Minibinder edits against a single-stranded DNA-binding protein

The starting design is a 64-residue helical minibinder that lays its first two helices against the target, a single-stranded DNA-binding protein. All structures and binding effects here are computed, and none is measured.

Target sequence: MTAVKGLDAILSGGTQFITFEDGKPLTLLFIDWYDDLVGIREHYESTLNPKYVRCPGKDVCPLCAANPGKYPGFKIKFRVFDPKDQKVKFVSLAKTHIQKLNTEFNLEEIDPTKNFVTIYRSGKGASDTSYSARAYRPNGQDKPELQIPNFDEMGIEVPSLEEQITPHTPEAIQGFMDALLAGAAQQQEQFQQMQQQQEQFQQGQYQQQQGQFPPQGQQFQQQGQFQQQNGFPPANQDQQGQTSGRKLPF

Starting binder sequence: SNQLIIRILINAFKNGEVGKLSKEELKKIAKLIEKFLKTSNLSKKQKKQLKKMYKEIKKLIKKQ

The two are predicted to dock like this:
Amino acid sequence: MTAVKGLDAILSGGTQFITFEDGKPLTLLFIDWYDDLVGIREHYESTLNPKYVRCPGKDVCPLCAANPGKYPGFKIKFRVFDPKDQKVKFVSLAKTHIQKLNTEFNLEEIDPTKNFVTIYRSGKGASDTSYSARAYRPNGQDKPELQIPNFDEMGIEVPSLEEQITPHTPEAIQGFMDALLAGAAQQQEQFQQMQQQQEQFQQGQYQQQQGQFPPQGQQFQQQGQFQQQNGFPPANQDQQGQTSGRKLPF
Amino acid sequence: SNQLIIRILINAFKNGEVGKLSKEELKKIAKLIEKFLKTSNLSKKQKKQLKKMYKEIKKLIKKQ
Repeated sequence: MTAVKGLDAILSGGTQFITFEDGKPLTLLFIDWYDDLVGIREHYESTLNPKYVRCPGKDVCPLCAANPGKYPGFKIKFRVFDPKDQKVKFVSLAKTHIQKLNTEFNLEEIDPTKNFVTIYRSGKGASDTSYSARAYRPNGQDKPELQIPNFDEMGIEVPSLEEQITPHTPEAIQGFMDALLAGAAQQQEQFQQMQQQQEQFQQGQYQQQQGQFPPQGQQFQQQGQFQQQNGFPPANQDQQGQTSGRKLPF
Repeated sequence: SNQLIIRILINAFKNGEVGKLSKEELKKIAKLIEKFLKTSNLSKKQKKQLKKMYKEIKKLIKKQ
């Protein structure tokens, strides 16, 4: 978990996204659908933190500049209610999956904002992932009647979609990239230092043959320095891309 | 993968950002470039750029 701003976001687990898994259908009520859907260009980079970066446009995005042949994917962002834990969560899906869901809602003649629907994911990778949907039909057994909530009366928070559809600033993205570079350089230095200590210890152990103990505490101190540098990127890198009050990366 | 890191590093050089680095930071970047030259799958263009950058970093370290 990277840094999150605000006590309320920290305690609530922050922004929760739905994770669809092959073979694990989810029953949901859509909060945003059709005219309320919003699309945004988003990079995925497994080595960055965060791994998903909302693109501010090719002309100003440092990540686009670093990867000129790799275009950010178009992602549709929306909110759903999950009755299993009584929470509103976010969904991010590719345009093609939204088109498939729309087709299935039309075939079922169902409005997913007024009826619970069950979403099925199949496939393992991005190229073979498919989503489908069915109306939720209670049966009095393992499918109980689900009540559409009155969010205000039930005290269910309905978070704004604003953050999820606002592109990262170019400054923030540069900060994520700088942190990645700094971390790689630090990791390389620590690796070389550990190899030198290991070689000195092995040579000293054979030459002395007296059971000398290695100074094990030195390795943990250097790992702490690495965590300290990586820990402040939530704060330091975000300071460059946002206001002076943001100290931790998210 | 190392390719994004390599591209970030190359772009930092093109934008002149290396001149803002301390002697210690330059030494760390030099070691990282050595790793990439020894262990990464580099295009001919990337390899040439990293070697040029390495030489420039060594000059900057000596000036400080």

On binder helix 1, L4 rests against target E45, L48, L63 and L180, while I5, I8 and L9 cover a nonpolar patch formed by target M177, L180, L181 and A184. Binder R7 touches target A66, and binder N11 hydrogen-bonds to the backbone of target A65. On helix 2, L32 sits over target A184 and A185. The nearby lysines meet polar target residues: K28 hydrogen-bonds to Q186 and forms a salt bridge with E189, K31 lies against Q192, and K35 against Q188. Each mutant is built on and compared with the working design, meaning the best one so far.

The predicted binding call for K35Y against the target is essentially no change. The tyrosine on helix 2 leans on target Q188 just as the lysine does, which suggests that this contact needs neither a positive charge nor a ring. The starting design remains the working design.

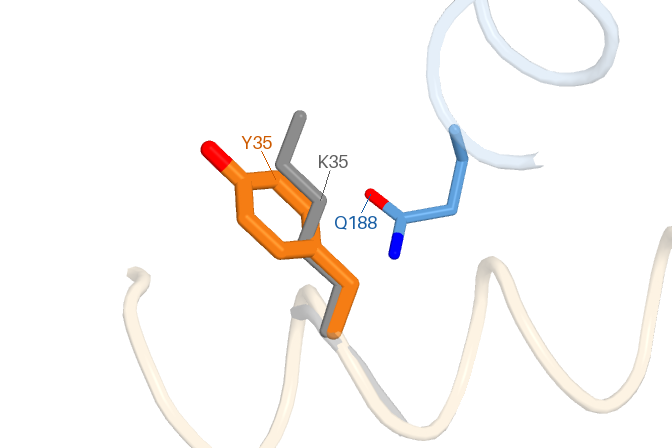
K35Y beside target Q188, with the old binder laid onto the new pose, the old side chain in gray, the new one in orange and target residues in blue. These views use one predicted model apiece and draw its polar contacts as dashes; the text counts only contacts that most of the models share.

Within the binder, the R7S/L32Q change is predicted to decrease affinity sharply. The mutant has no reliable placement on the target, so its contacts cannot be read. Serine may be too short to reach target A66, and glutamine brings a polar amide to the methyl groups of target A184 and A185. Either could be responsible, and both edits are dropped.

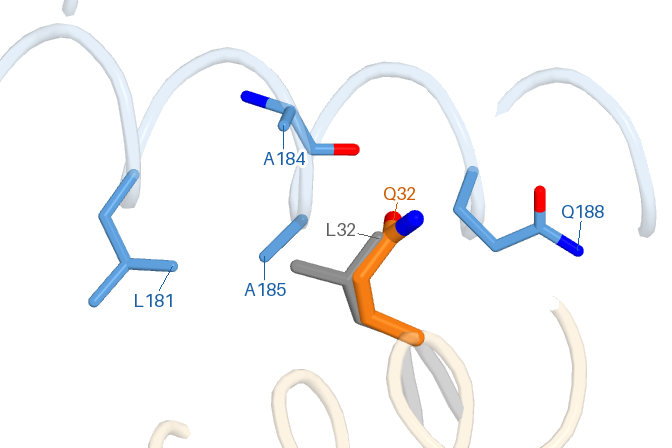
L32Q near target L181, A184, A185 and Q188, with the mutant laid onto the earlier design's pose.

Basically, A12Y pushes predicted binding upward. The alanine on helix 1 has no lasting contact, whereas tyrosine packs against target R246 and L248 and hydrogen-bonds to the R246 backbone. A long ring tipped with a hydroxyl seems well suited to reaching this loop near the target's C-terminus. Elsewhere, the backbone of binder S1 gains a hydrogen bond to target T47, and binder L4 leaves target L48. A12Y enters the working design.

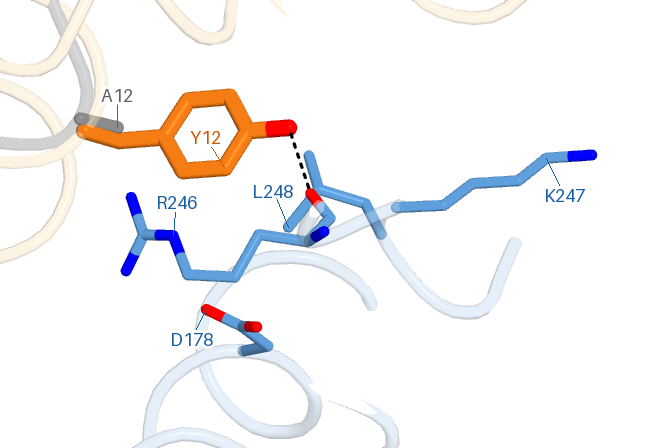
A12Y among target D178, R246, K247 and L248, with the old binder laid onto the new pose.

In silico, K28Q should lower affinity for the target. In the working design, this lysine hydrogen-bonds to target Q186 and lies against E189 and F250. Glutamine makes only a hydrogen bond to E189, so the likely cost is the loss of a long, positive side chain beside an acidic residue. Helix 1 also trades contacts, including a new hydrogen bond from Y12 to target D178, without making up the difference. K28 stays.

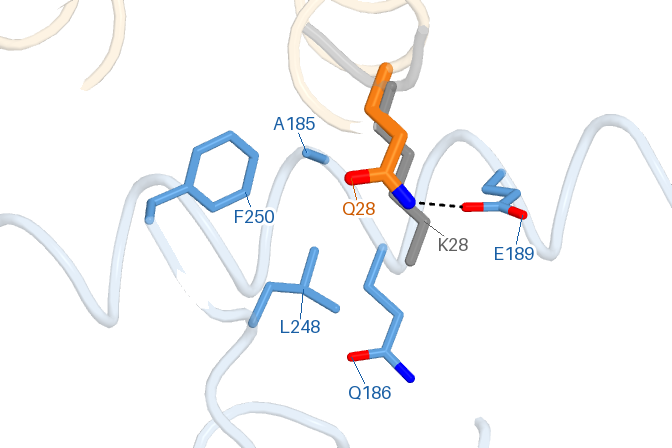
K28Q with target Q186, E189 and F250.

The computed binding call for K31E is a loss. Glutamate still touches target Q192, but binder K28 loses its hydrogen bond to target Q186. A negative charge near target E189 may unsettle this polar stretch of the interface. The edit is not kept.

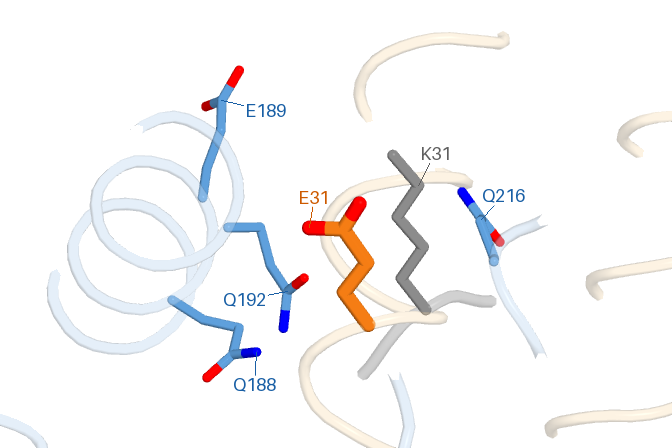
K31E with target Q188, E189 and Q192.

Within the binder, the L21V change decreases modelled affinity. This residue sits in the loop between helices 1 and 2, and both side chains touch target L248. With valine, however, the pose moves and binder I29 comes away from target L181, although binder L4 and K-to-helix geometry aside, binder L4 and R7 pick up packing on target L48 and N67. The shorter side chain may hold L248 only at the expense of the fit elsewhere. Leucine is retained.

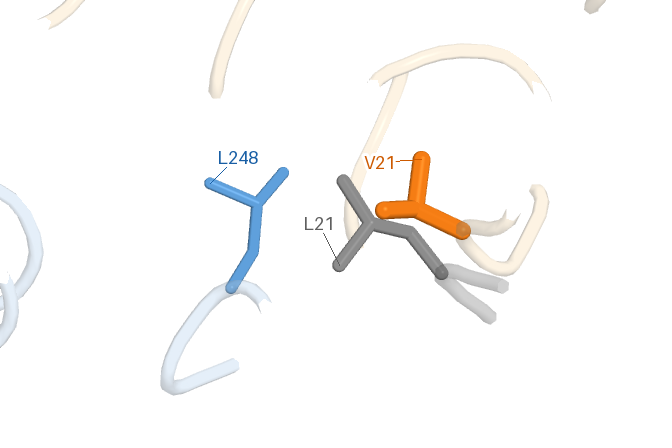
L21V against target L248.

Basically, R7Y/L9H pushes predicted binding far downward. Beforehand, R7 touches target A66 and hydrogen-bonds to N67, and L9 packs against target L181. Afterward, no dependable pose emerges. A polar histidine ring is a plausible mismatch for L181, but its effect cannot be separated from that of the tyrosine. Neither edit goes forward.

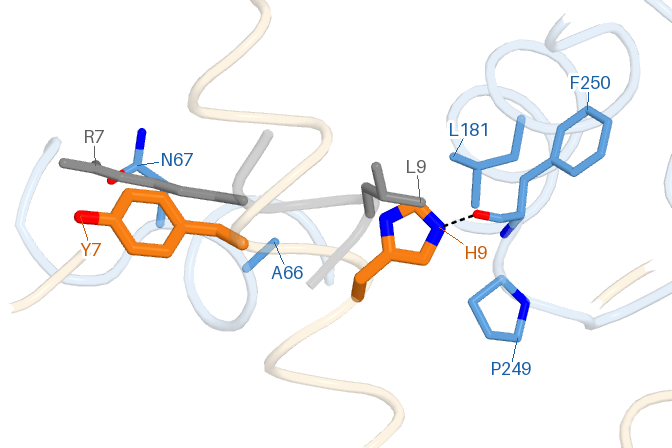
R7Y/L9H with target A66, N67, L181 and F250.

In silico, L9Y should lower affinity greatly. This edit alone leaves the binder without a trustworthy pose. The inference is that the space beside target L181 fits leucine closely and cannot take a bulky ring with a polar tip. L9 stays.

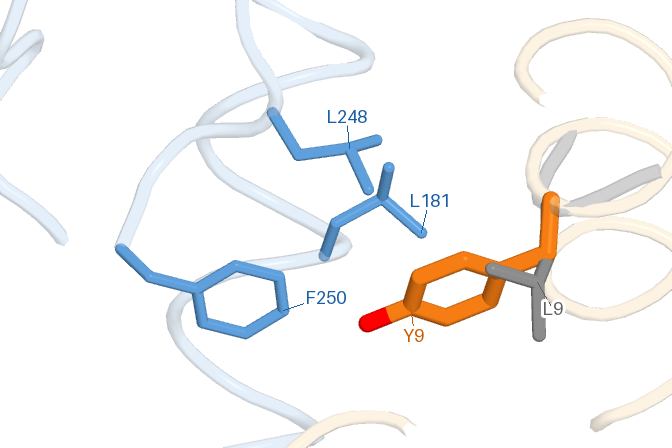
L9Y near target L181, L248 and F250.

The predicted binding call for L9V/E25L is a large loss. Valine still reaches target L181, but L25 on helix 2 fails to keep the glutamate's contact with target F250. The binder shifts, and its S1, L4 and K31 lose contacts with target T47, L63 and Q192, respectively. This mutant alone cannot apportion the loss between its edits, and it is set aside.

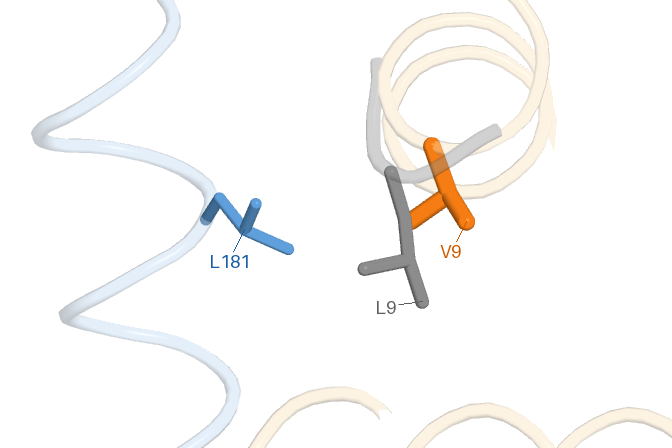
L9V against target L181.

Within the binder, the E25L change by itself is expected to decrease affinity steeply. Again the contact with target F250 disappears and the pose moves. Binder L4 leaves target L63, R7 leaves target A66, and K28 loses its bond to target Q186. Leucine might look like the better partner for phenylalanine, but the glutamate may help position neighboring side chains such as K28. E25L is enough for a large drop, so the effect of L9V remains unknown. E25 stays.

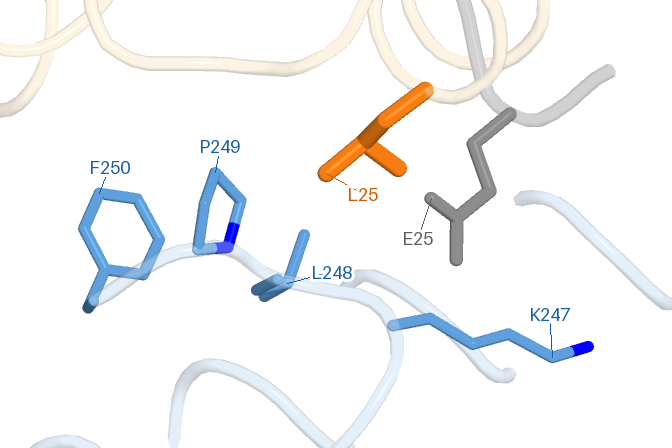
E25L beside target K247, L248, P249 and F250.

Basically, L4Q/I5V drives modelled binding well downward. Glutamine gives up the leucine's packing on target E45, L63 and L180 and instead hydrogen-bonds to target N67. Valine keeps the isoleucine's partners, target L180 and A184, while binder I8 loses target L181. The contacts point to the polar residue at position 4, though neither edit is tested alone. Both are discarded.

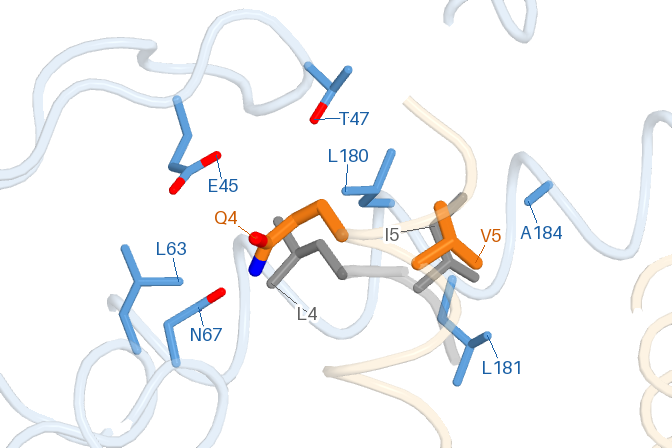
L4Q/I5V with target E45, L63, N67, L180 and A184.

In silico, K31N should raise affinity for the target. Asparagine keeps the contact with target Q192 and adds a hydrogen bond to it. The pose adjusts, and binder K20 comes to touch target S244. Taken with K31E, this suggests that the position does not need a positive charge and favors a neutral amide that can pair with the target's glutamine. The working design becomes A12Y/K31N.

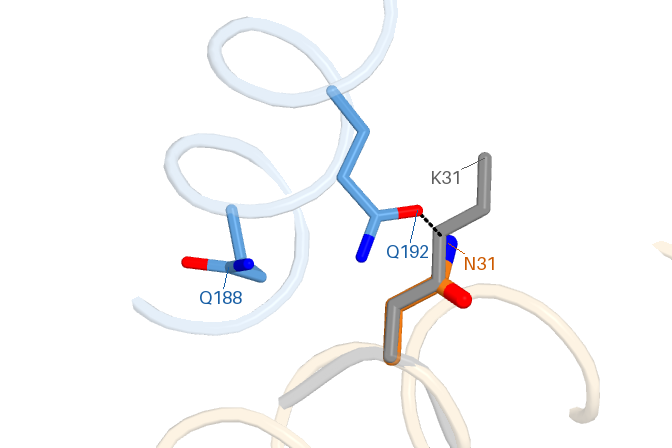
K31N with target Q188 and Q192, with the old binder laid onto the new pose.

The computed binding call for L9I/L32F is a heavy loss. Isoleucine stays on target L181, and phenylalanine extends beyond target A184 and A185 to touch L181, Q188 and F250. Yet the binder moves, with I5 leaving target A184, K20 leaving target S244, and K28 losing its bond to target Q186. The ring may wedge the surfaces apart, or isoleucine's branching may fit poorly. The wider contact brings no net benefit, and both leucines remain.

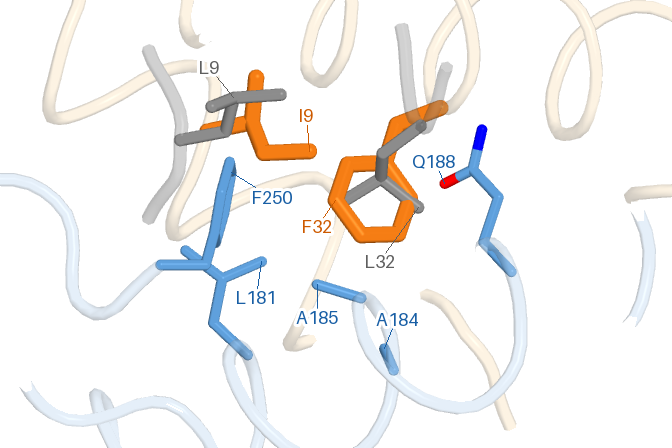
L9I/L32F with target L181, A184, A185, Q188 and F250.

Within the binder, the R7K/M53A change increases predicted affinity. Lysine keeps the hydrogen bond to target N67 and packs against that residue instead of A66, which binder N11 now touches. Position 53, on helix 3, has no persistent target contact as either methionine or alanine. The pose shifts and sheds contacts with target L63, S244 and F250 from binder L4, K20 and I29. The contacts do not clearly explain the gain, and neither edit can be credited alone. Both join the working design.

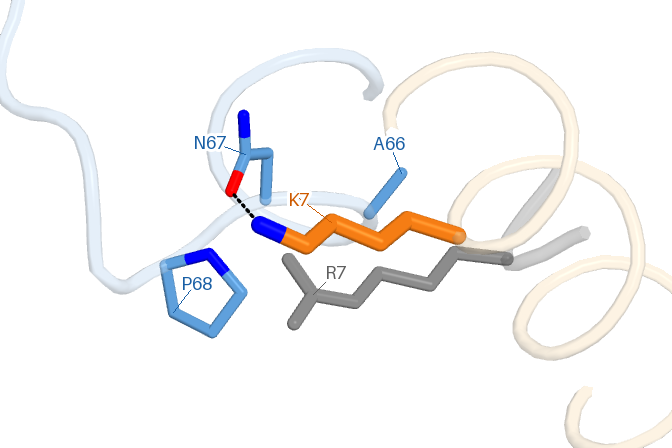
R7K beside target A66, N67 and P68.

Basically, N11Y/K28Q leaves predicted binding about where it is. Tyrosine broadens the asparagine's contact with target A66 to include P62, A65 and M177, and binder Y12 gains hydrogen bonds to target Q174 and D178. Meanwhile Q28 replaces the lysine's salt bridge, its bond to target Q186 and its packing on F250 with a hydrogen bond to E189. Since K28Q alone is unfavorable in an earlier design, N11Y may be offsetting it, but N11Y is not tested separately. The working design is unchanged.

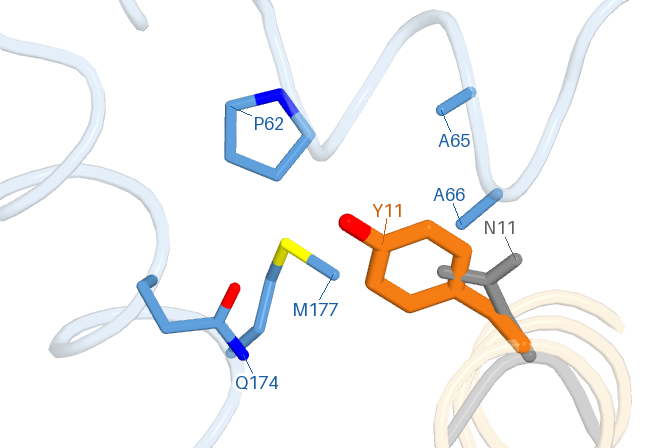
N11Y with target P62, A65, A66, Q174 and M177.

The best design overall is R7K/A12Y/K31N/M53A. Its predicted binding is far better than that of the start, and its interface is modelled with confidence.

Final binder sequence: SNQLIIKILINYFKNGEVGKLSKEELKKIANLIEKFLKTSNLSKKQKKQLKKAYKEIKKLIKKQ

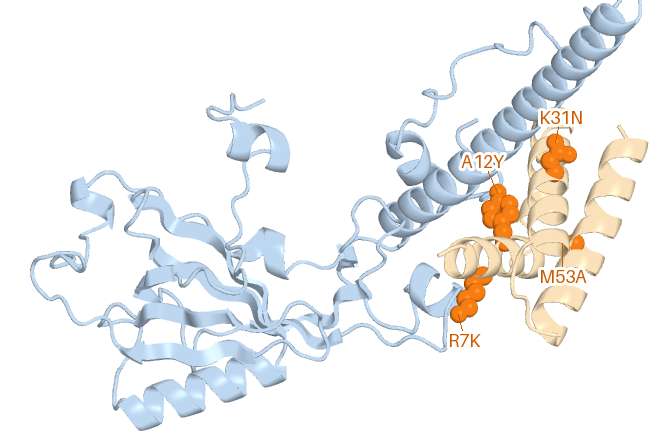
The final complex, with the target in pale blue, the binder in pale orange and the side chains that differ from the start as orange spheres.

For this target, the predictions favor an aliphatic core of binder L4, I5, I8, L9, I29 and L32 over target M177, L180, L181, A184 and A185. They also favor holding the target's C-terminal loop, with tyrosine at binder position 12 for R246 and L248, leucine at 21 for L248, and glutamate at 25 for F250. The polar edges do best with lysine at 28 for target Q186 and E189 and asparagine at 31 for target Q192. Lysine at 7 meets target N67, though it is tested only together with M53A, and position 35 accepts lysine or tyrosine.

The predictions argue against tyrosine at binder position 9, valine at 21, leucine at 25, glutamine alone at 28 and glutamate at 31. Polar residues at 4, 9 or 32 and a ring at 32 also look risky, although that evidence comes only from paired edits.